# Side-chain replacements in a nanobody against ribonuclease VapC

The target was ribonuclease VapC from the Patescibacteria group: MHTYVLDTSVAVQWFHRSKEFHVSEAKRVWQDLSAGKINIILPDILFLELLNVFIKGKGSSPESSYLILSELYKSPVTIVETSLPVLEIAARLMEQYNLASYDAYFLALAQYEGCKLISDDEKAHGKVKDRTVIMLSQYK

The starting nanobody, numbered sequentially like the target, was: QVQLQESGGGLVQPGGSLRLSCAASGTINLSNFVGWYRQAPGKERELVASIVLFDLKKYAESVEGRFTISRDNVKNTLYLQMNSLKPEDTAMYYCRDIFYDSWGQGTQVTVSS

A model of the two together, with the target as the first chain:
Amino acid sequence: MHTYVLDTSVAVQWFHRSKEFHVSEAKRVWQDLSAGKINIILPDILFLELLNVFIKGKGSSPESSYLILSELYKSPVTIVETSLPVLEIAARLMEQYNLASYDAYFLALAQYEGCKLISDDEKAHGKVKDRTVIMLSQYK
Amino acid sequence: QVQLQESGGGLVQPGGSLRLSCAASGTINLSNFVGWYRQAPGKERELVASIVLFDLKKYAESVEGRFTISRDNVKNTLYLQMNSLKPEDTAMYYCRDIFYDSWGQGTQVTVSS
């Protein structure tokens, strides 16, 4: 059974229907999780990013965003707190790949947990030359 | 800016069936978090059924087994199939895109002898 960390760019697609980029792949990730074929770990900072994306970026209301977050909390994901060991790895990745702290933290968590990161953020994670990163388009 | 228009309501006898439709239009499609709500006279609006996370369907306990929510992404339309209707199902039914907090104007369902 494989374990993954999801980037915010993937989790958004579970609730928002964008212009059909990788919607099939995002749906498969959800279906595999729901069927117990994979495990998903989410860092708690993902939820702050989702608020920003939903409200500032996609036009969701505060009330609607809360309902969405509530559904994600009820799903079979594992939510983990930000931790100093993962932050240490993230700081090194920020320098190595010139990543913003949030982008680096998702990758750092995947490395720390010994699993892969699924991302749809080409600008941040597409440039990372590390087998830890799977772009969403490559998820089968 | 999704605009929602419900249809398919009406008067039906107990035990009857109705199918509600909610056509979405405007510049964007229905999101992956959509639902049907209802409001009976003198009561608060309540969630009847929703689709979240692509295909996770949830139902109020009072309608489970009798109502079926579905969607057609090509037609950008949400449906509610209502079977075995009871007088307590009498209400104004509203379609909602929960992500955008967008509501239709409602369609009346009346279950009466």

All structures and binding outcomes here were computed predictions, never laboratory measurements.

## p.Phe54Lys and p.Asp55Ser

In the binder's CDR2, Phe54 packed against target Trp14, Ala26, Lys27 and Trp30, while Asp55 hydrogen-bonded to Trp30. The design ranked far worse than the template (the best design so far, here the starting nanobody). No reliable pose emerged. Lysine probably suited this largely hydrophobic patch poorly.

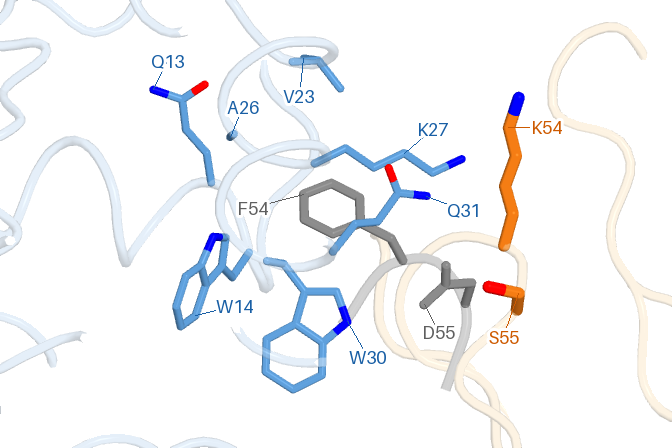
Replacements p.Phe54Lys and p.Asp55Ser, overlaid on the template's pose near target Trp14, Lys27 and Trp30, with old side chains gray, new ones orange and target residues blue. Throughout, dashed lines are the polar contacts of just the one model drawn; only those that persist from model to model count as bonds in the text.

## p.Phe33Arg and p.Arg96His

Phe33 in CDR1 lay against target Leu67, Ile68 and Glu71; Arg96 in CDR3 grazed Ser64 and Leu67. This pair ranked far worse and could not be placed confidently. Putting a charge against leucine and isoleucine may have been costly.

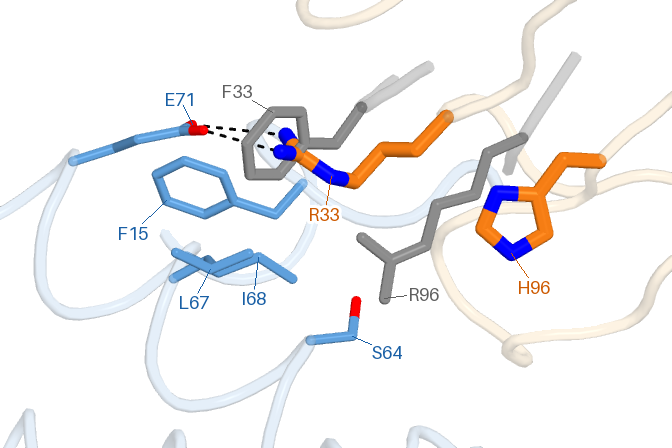
Replacements p.Phe33Arg and p.Arg96His beside target Ser64, Leu67, Ile68 and Glu71.

## p.Val52Glu and p.Phe99Ile

Val52 in CDR2 touched target Phe15 and Glu71. Phe99 in CDR3 nestled among target Phe15, His16, Phe54, Lys58 and Ile68, its backbone bonded to Ser60. The result ranked worse. Glu52 approached target Glu71, suggesting repulsion, and Ile99 no longer reached His16 or Lys58.

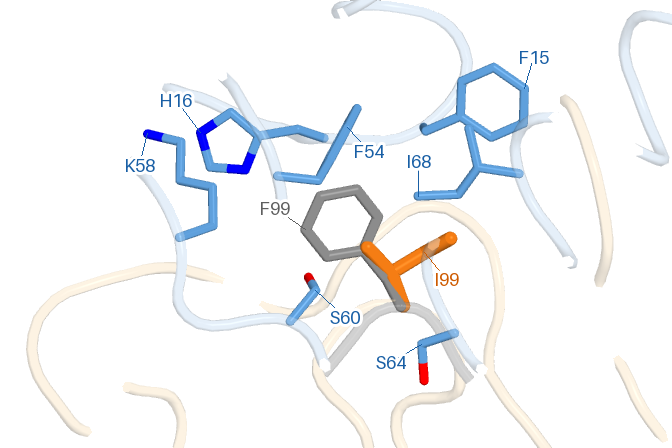
Replacement p.Phe99Ile among target Phe15, His16, Phe54 and Ile68.

## p.Asp55Tyr and p.Phe99Ser

These replacements removed the aspartate bonded to target Trp30 and the ring in the target's Phe15 pocket. The design ranked worse. Tyr55 packed on Trp30, and Ser99 hydrogen-bonded to the Phe15 backbone but kept only the His16 packing. A polar bond apparently could not compensate for lost hydrophobic filling.

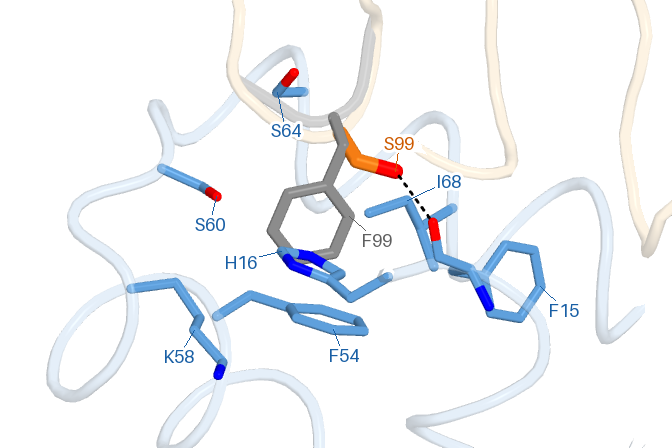
Replacement p.Phe99Ser near target Phe15, His16 and Ser60.

## p.Phe54Ile, p.Asp55Leu, p.Ile98Leu and p.Tyr100Ala

Phe54 and Asp55 met target Trp30. In CDR3, Ile98 contacted target Ser64 and Leu67, and Tyr100 hydrogen-bonded to His16. Together the replacements ranked far worse. Without a dependable pose the cause stayed uncertain, although both loops had lost an aromatic ring.

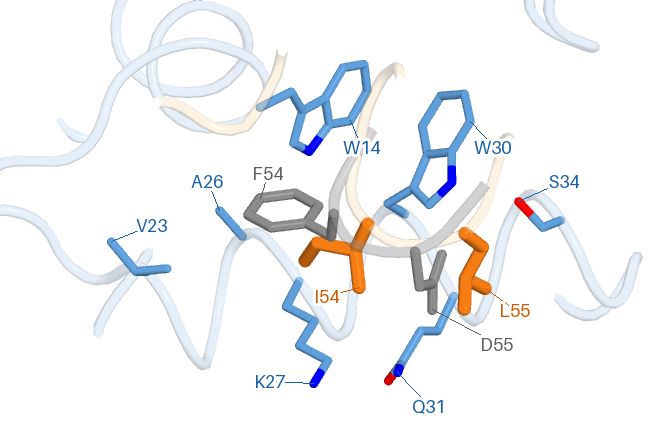
Replacements p.Phe54Ile and p.Asp55Leu near target Trp14, Lys27 and Trp30.

## p.Phe99Lys and p.Tyr100Trp

Both original rings rested on target His16, with Phe99 extending into the pocket. This design also ranked worse. Trp100 packed on His16 without the hydrogen bond, while Lys99 lost target Phe15, Lys58 and Ile68, consistent with a pocket preferring nonpolar occupants.

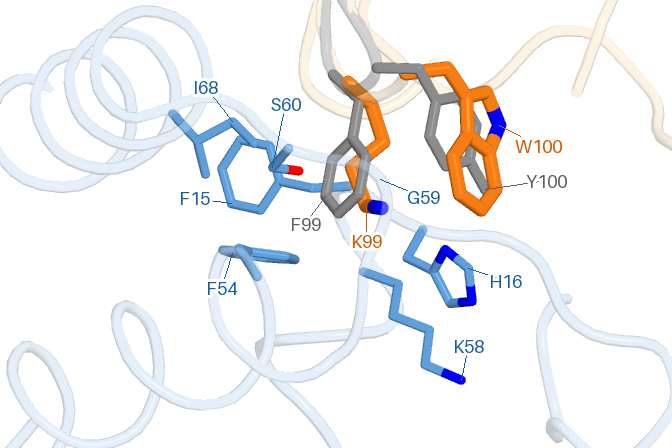
Replacements p.Phe99Lys and p.Tyr100Trp beside target Phe15, His16 and Phe54.

## p.Asn32Lys and p.Arg96Asn

Asn32 in CDR1 hydrogen-bonded to the backbone of target Gln13 and Phe15, while Arg96 lay at the interface's edge. The ranking was far worse, with no trustworthy pose. Lysine may have been too long for the short amide's place.

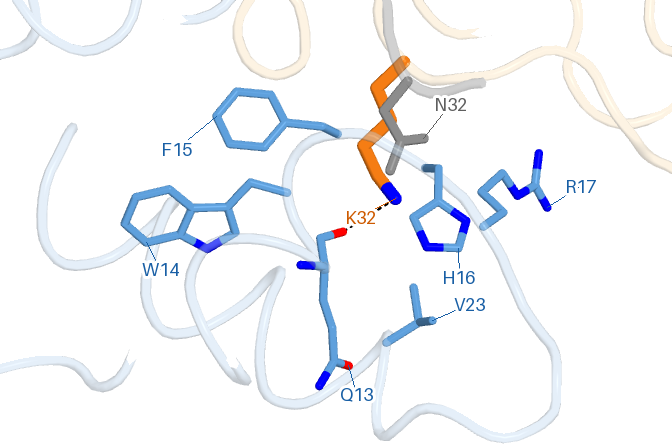
Replacement p.Asn32Lys near target Gln13, Phe15 and Arg17.

## p.Leu53Met and p.Lys58Tyr

In CDR2, Leu53 packed on target Trp14, Phe15 and Trp30. Binder Lys58 formed a salt bridge with target Glu71 but sat near the positive Lys74. The design ranked better and became the template. Met53 preserved the leucine's contacts, while Tyr58 both hydrogen-bonded to and packed on Glu71. Relief of repulsion from Lys74 plausibly helped, although neither replacement was tested alone.

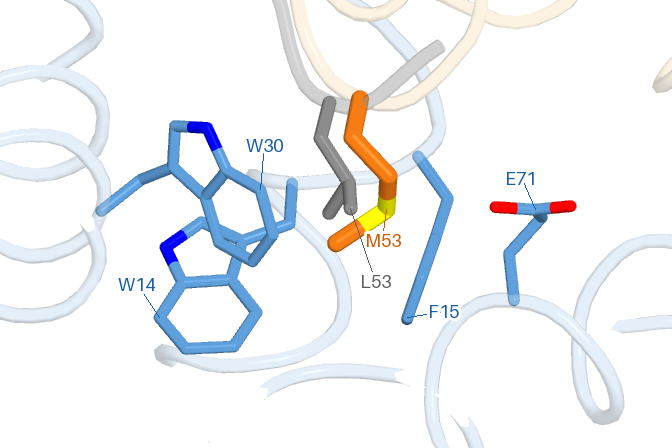
Replacement p.Leu53Met against target Trp14, Phe15 and Trp30.

## p.Asn29Thr and p.Phe54Asp

Asn29 in CDR1 brushed target Arg17, and binder Phe54 still covered the tryptophan patch. Their replacement ranked far worse. Thr29 packed on Arg17 and Asp54 formed a salt bridge with target Lys27, but the ion pair seemed a poor exchange for packing on both tryptophans.

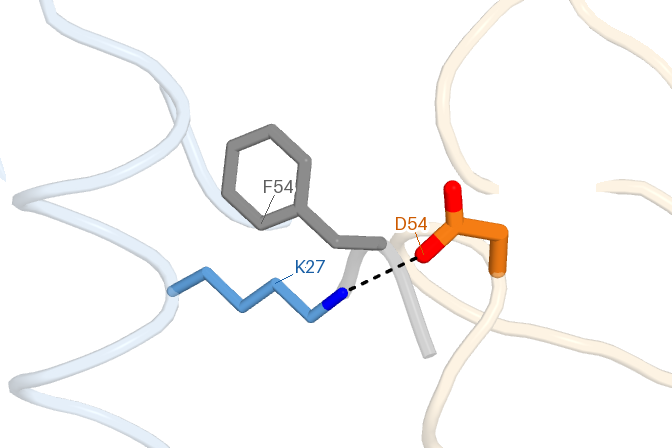
Replacement p.Phe54Asp beside target Lys27, with the old binder overlaid on the new pose.

## p.Phe54Ile and p.Ile98Val

Binder Phe54 lay between target Trp14 and Trp30, and Ile98 packed on and bonded to Ser64. The smaller pair ranked worse. Val98 kept its predecessor's contacts, whereas Ile54 lost target Ala26, hinting that hydrophobicity without a broad ring was insufficient.

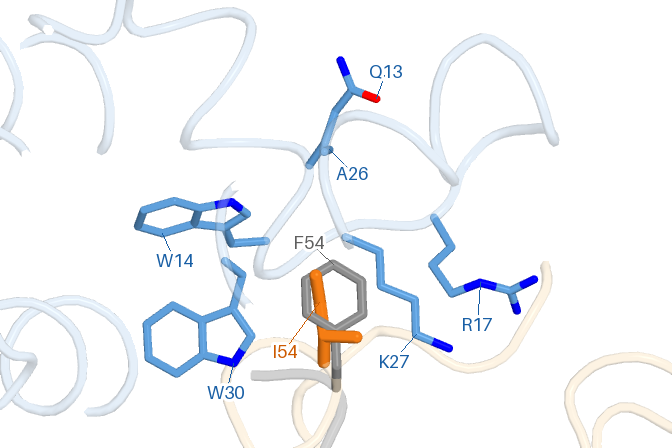
Replacement p.Phe54Ile near target Trp14, Ala26, Lys27 and Trp30.

## p.Leu56Pro, p.Lys57Thr, p.Tyr58Lys and p.Phe99Leu

In CDR2, Leu56 touched target Trp30, Lys57 had no stable partner, and Tyr58 engaged Glu71; Phe99 filled its pocket. The combination ranked worse. Pro56 made no lasting contact, Leu99 lost target Phe15 and Lys58, and the restored binder lysine again lay near target Lys74. Any of these could have contributed.

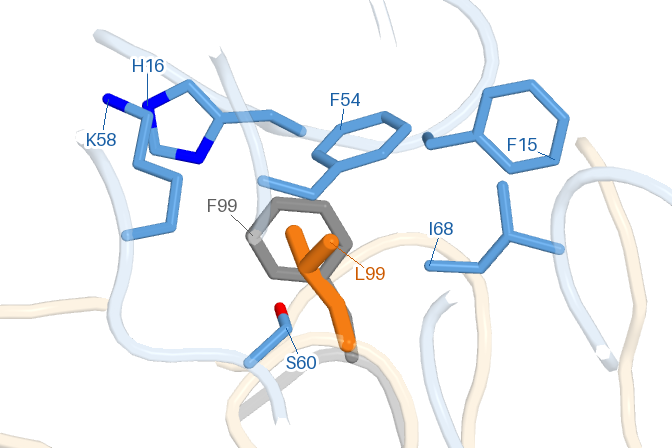
Replacement p.Phe99Leu among target Phe15, His16, Phe54 and Ile68.

## p.Asn29Gly and p.Val34Met

Within CDR1, Asn29 only skimmed target Arg17, and Val34 had no persistent target contact. The design ranked far worse. Neither new residue engaged the target, and contacts did not explain so large a drop. Altered loop shape or internal packing was possible.

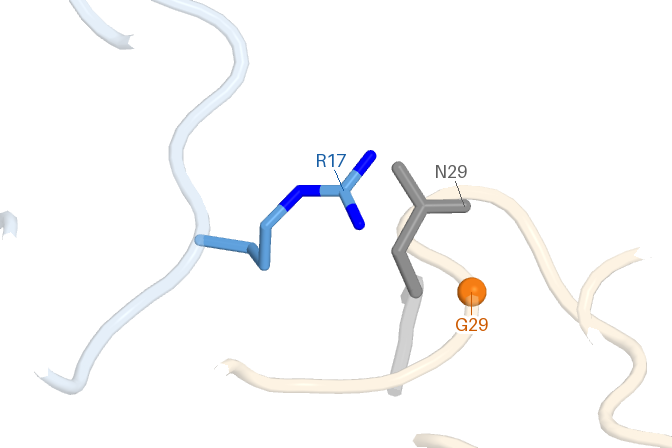
Replacement p.Asn29Gly near target Arg17.

## p.Phe33Val and p.Arg96Tyr

In this template, Phe33 packed on target Phe15, Ile68 and Glu71, while Arg96 formed a salt bridge with Glu63 and a hydrogen bond to Ser64. Replacing both gave a far worse ranking. Val33 fell short of Glu71 and Tyr96 merely grazed Ser64, so lost packing and lost charge pairing were both plausible causes.

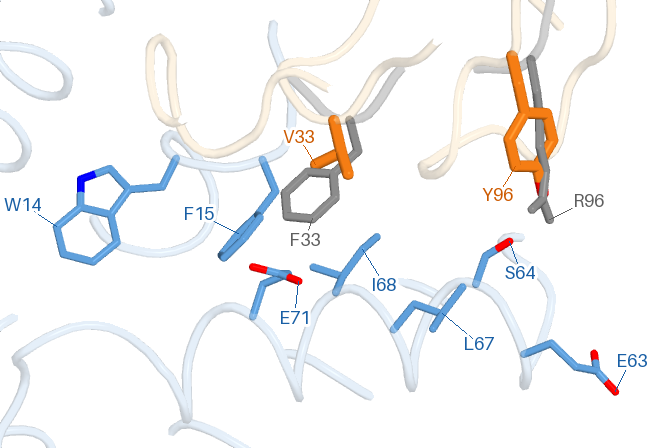
Replacements p.Phe33Val and p.Arg96Tyr beside target Phe15, Glu63, Ser64 and Glu71.

## p.Ile98Val and p.Phe99Leu

Ile98 rested on target Ser64, and Phe99 occupied the pocket lined by target His16, Phe54 and Ile68. This design ranked better and was carried forward. Val98 added packing on target Leu67, Leu99 retained those pocket walls, and both kept their backbone bonds. Slightly smaller hydrophobic residues may have let the loop settle. Each had appeared in a losing design, showing how accompanying replacements could obscure a side chain's worth.

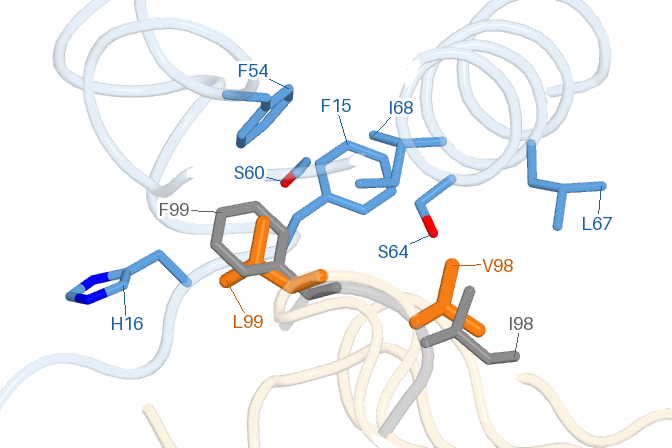
Replacements p.Ile98Val and p.Phe99Leu near target His16, Phe54, Ser64, Leu67 and Ile68.

## p.Leu30Tyr, p.Ser31Arg, p.Arg96Asn and p.Leu99Phe

In CDR1, Leu30 bonded through its backbone to target Arg17, which Ser31 lightly touched. Arg96 paired with target Glu63, and Leu99 filled the pocket. The design ranked far worse and yielded no convincing pose. Removing the salt bridge and adding positive charge near Arg17 were possible reasons.

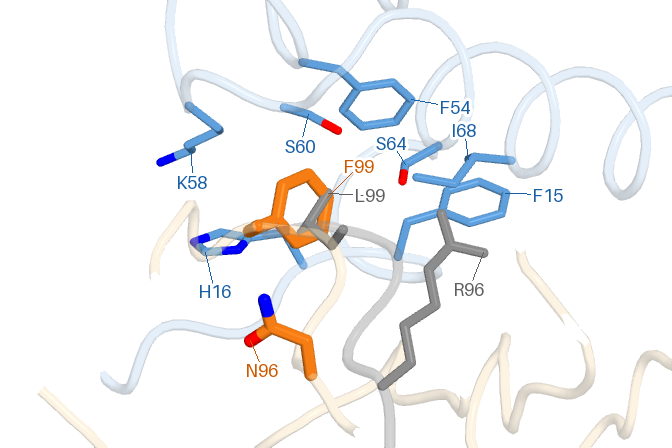
Replacements p.Leu99Phe and p.Arg96Asn near target His16, Phe54, Ser64 and Ile68.

## p.Thr27Pro, p.Asn29His, p.Leu30Glu and p.Phe54Met

Thr27 in CDR1 grazed target Lys19, Asn29 and Leu30 contacted Arg17, and binder Phe54 spanned the tryptophan patch. A far worse ranking followed. His29 and Glu30 made backbone bonds to Arg17, but Met54 lost target Ala26 and Trp30, again suggesting a need for a ring.

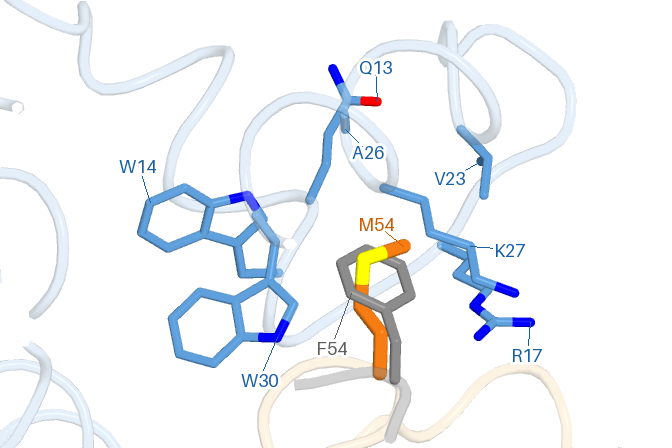
Replacement p.Phe54Met near target Trp14, Lys27 and Trp30.

## p.Ile28Glu, p.Asn29Asp, p.Phe54Tyr and p.Leu56Thr

Ile28 in CDR1 had no steady partner, Asn29 packed on target Arg17, and binder Phe54 and Leu56 both touched Trp30. The design ranked better, becoming the new template. Tyr54 kept ring packing on target Trp14, Lys27 and Trp30 and added a hydrogen bond to the Gln13 backbone, while Thr56 lost contact. Glu28 and Asp29 only brushed Arg17 but may have complemented its charge. No single replacement could be credited.

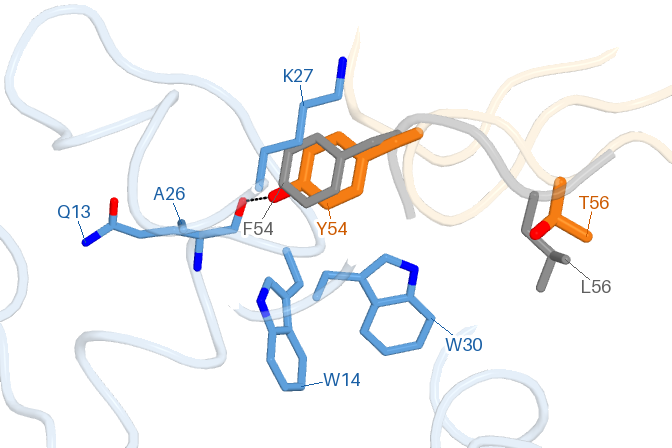
Replacements p.Phe54Tyr and p.Leu56Thr near target Gln13, Trp14 and Trp30.

## p.Val52Leu, p.Tyr54Gln, p.Val98Ile and p.Asp101Ile

Val52 packed on target Glu71, Tyr54 covered the tryptophans, Val98 lay against Ser64, Leu67 and Ile68, and Asp101 in CDR3 hydrogen-bonded to Ser64. The design ranked far worse, and its pose was unresolved. Loss of the ring at binder position 54 was one likely contributor.

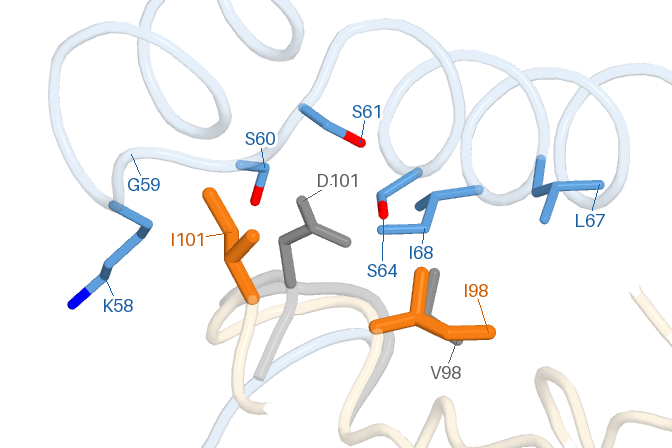
Replacements p.Val98Ile and p.Asp101Ile near target Ser64, Leu67 and Ile68.

## What the predictions favored

The best design carried p.Ile28Glu, p.Asn29Asp, p.Leu53Met, p.Phe54Tyr, p.Leu56Thr, p.Lys58Tyr, p.Ile98Val and p.Phe99Leu. It ranked far better than the starting nanobody and had a confidently predicted interface.

Its sequence was: QVQLQESGGGLVQPGGSLRLSCAASGTEDLSNFVGWYRQAPGKERELVASIVMYDTKYYAESVEGRFTISRDNVKNTLYLQMNSLKPEDTAMYYCRDVLYDSWGQGTQVTVSS

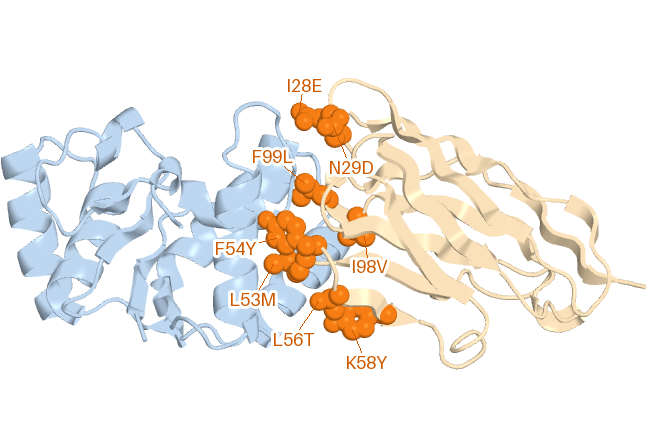
The final complex, with the target pale blue, the binder pale orange and side chains differing from the start as orange spheres.

The predictions favored hydrophobic packing supported by hydrogen bonds, although replacements always came in groups and individual preferences remained inferences. Target Trp14 and Trp30 suited an aromatic ring at binder position 54, with methionine or leucine at 53. The pocket of target His16, Phe54 and Ile68 suited leucine or phenylalanine at 99, with a compact valine at 98 against the neighboring helix.

Around these anchors, the favored binder kept Asn32 against the target backbone near Phe15, Phe33 on target Ile68, and Arg96 opposite target Glu63. Neutral Val52 and Tyr58 faced target Glu71, and acidic residues were accepted near target Arg17.

The predictions argued against nonaromatic residues at binder position 54, polar or charged residues at 99, and charges placed near like charges. Every design replacing binder Asn32, Phe33, Val34 or Arg96 ranked far worse, so these were best left intact.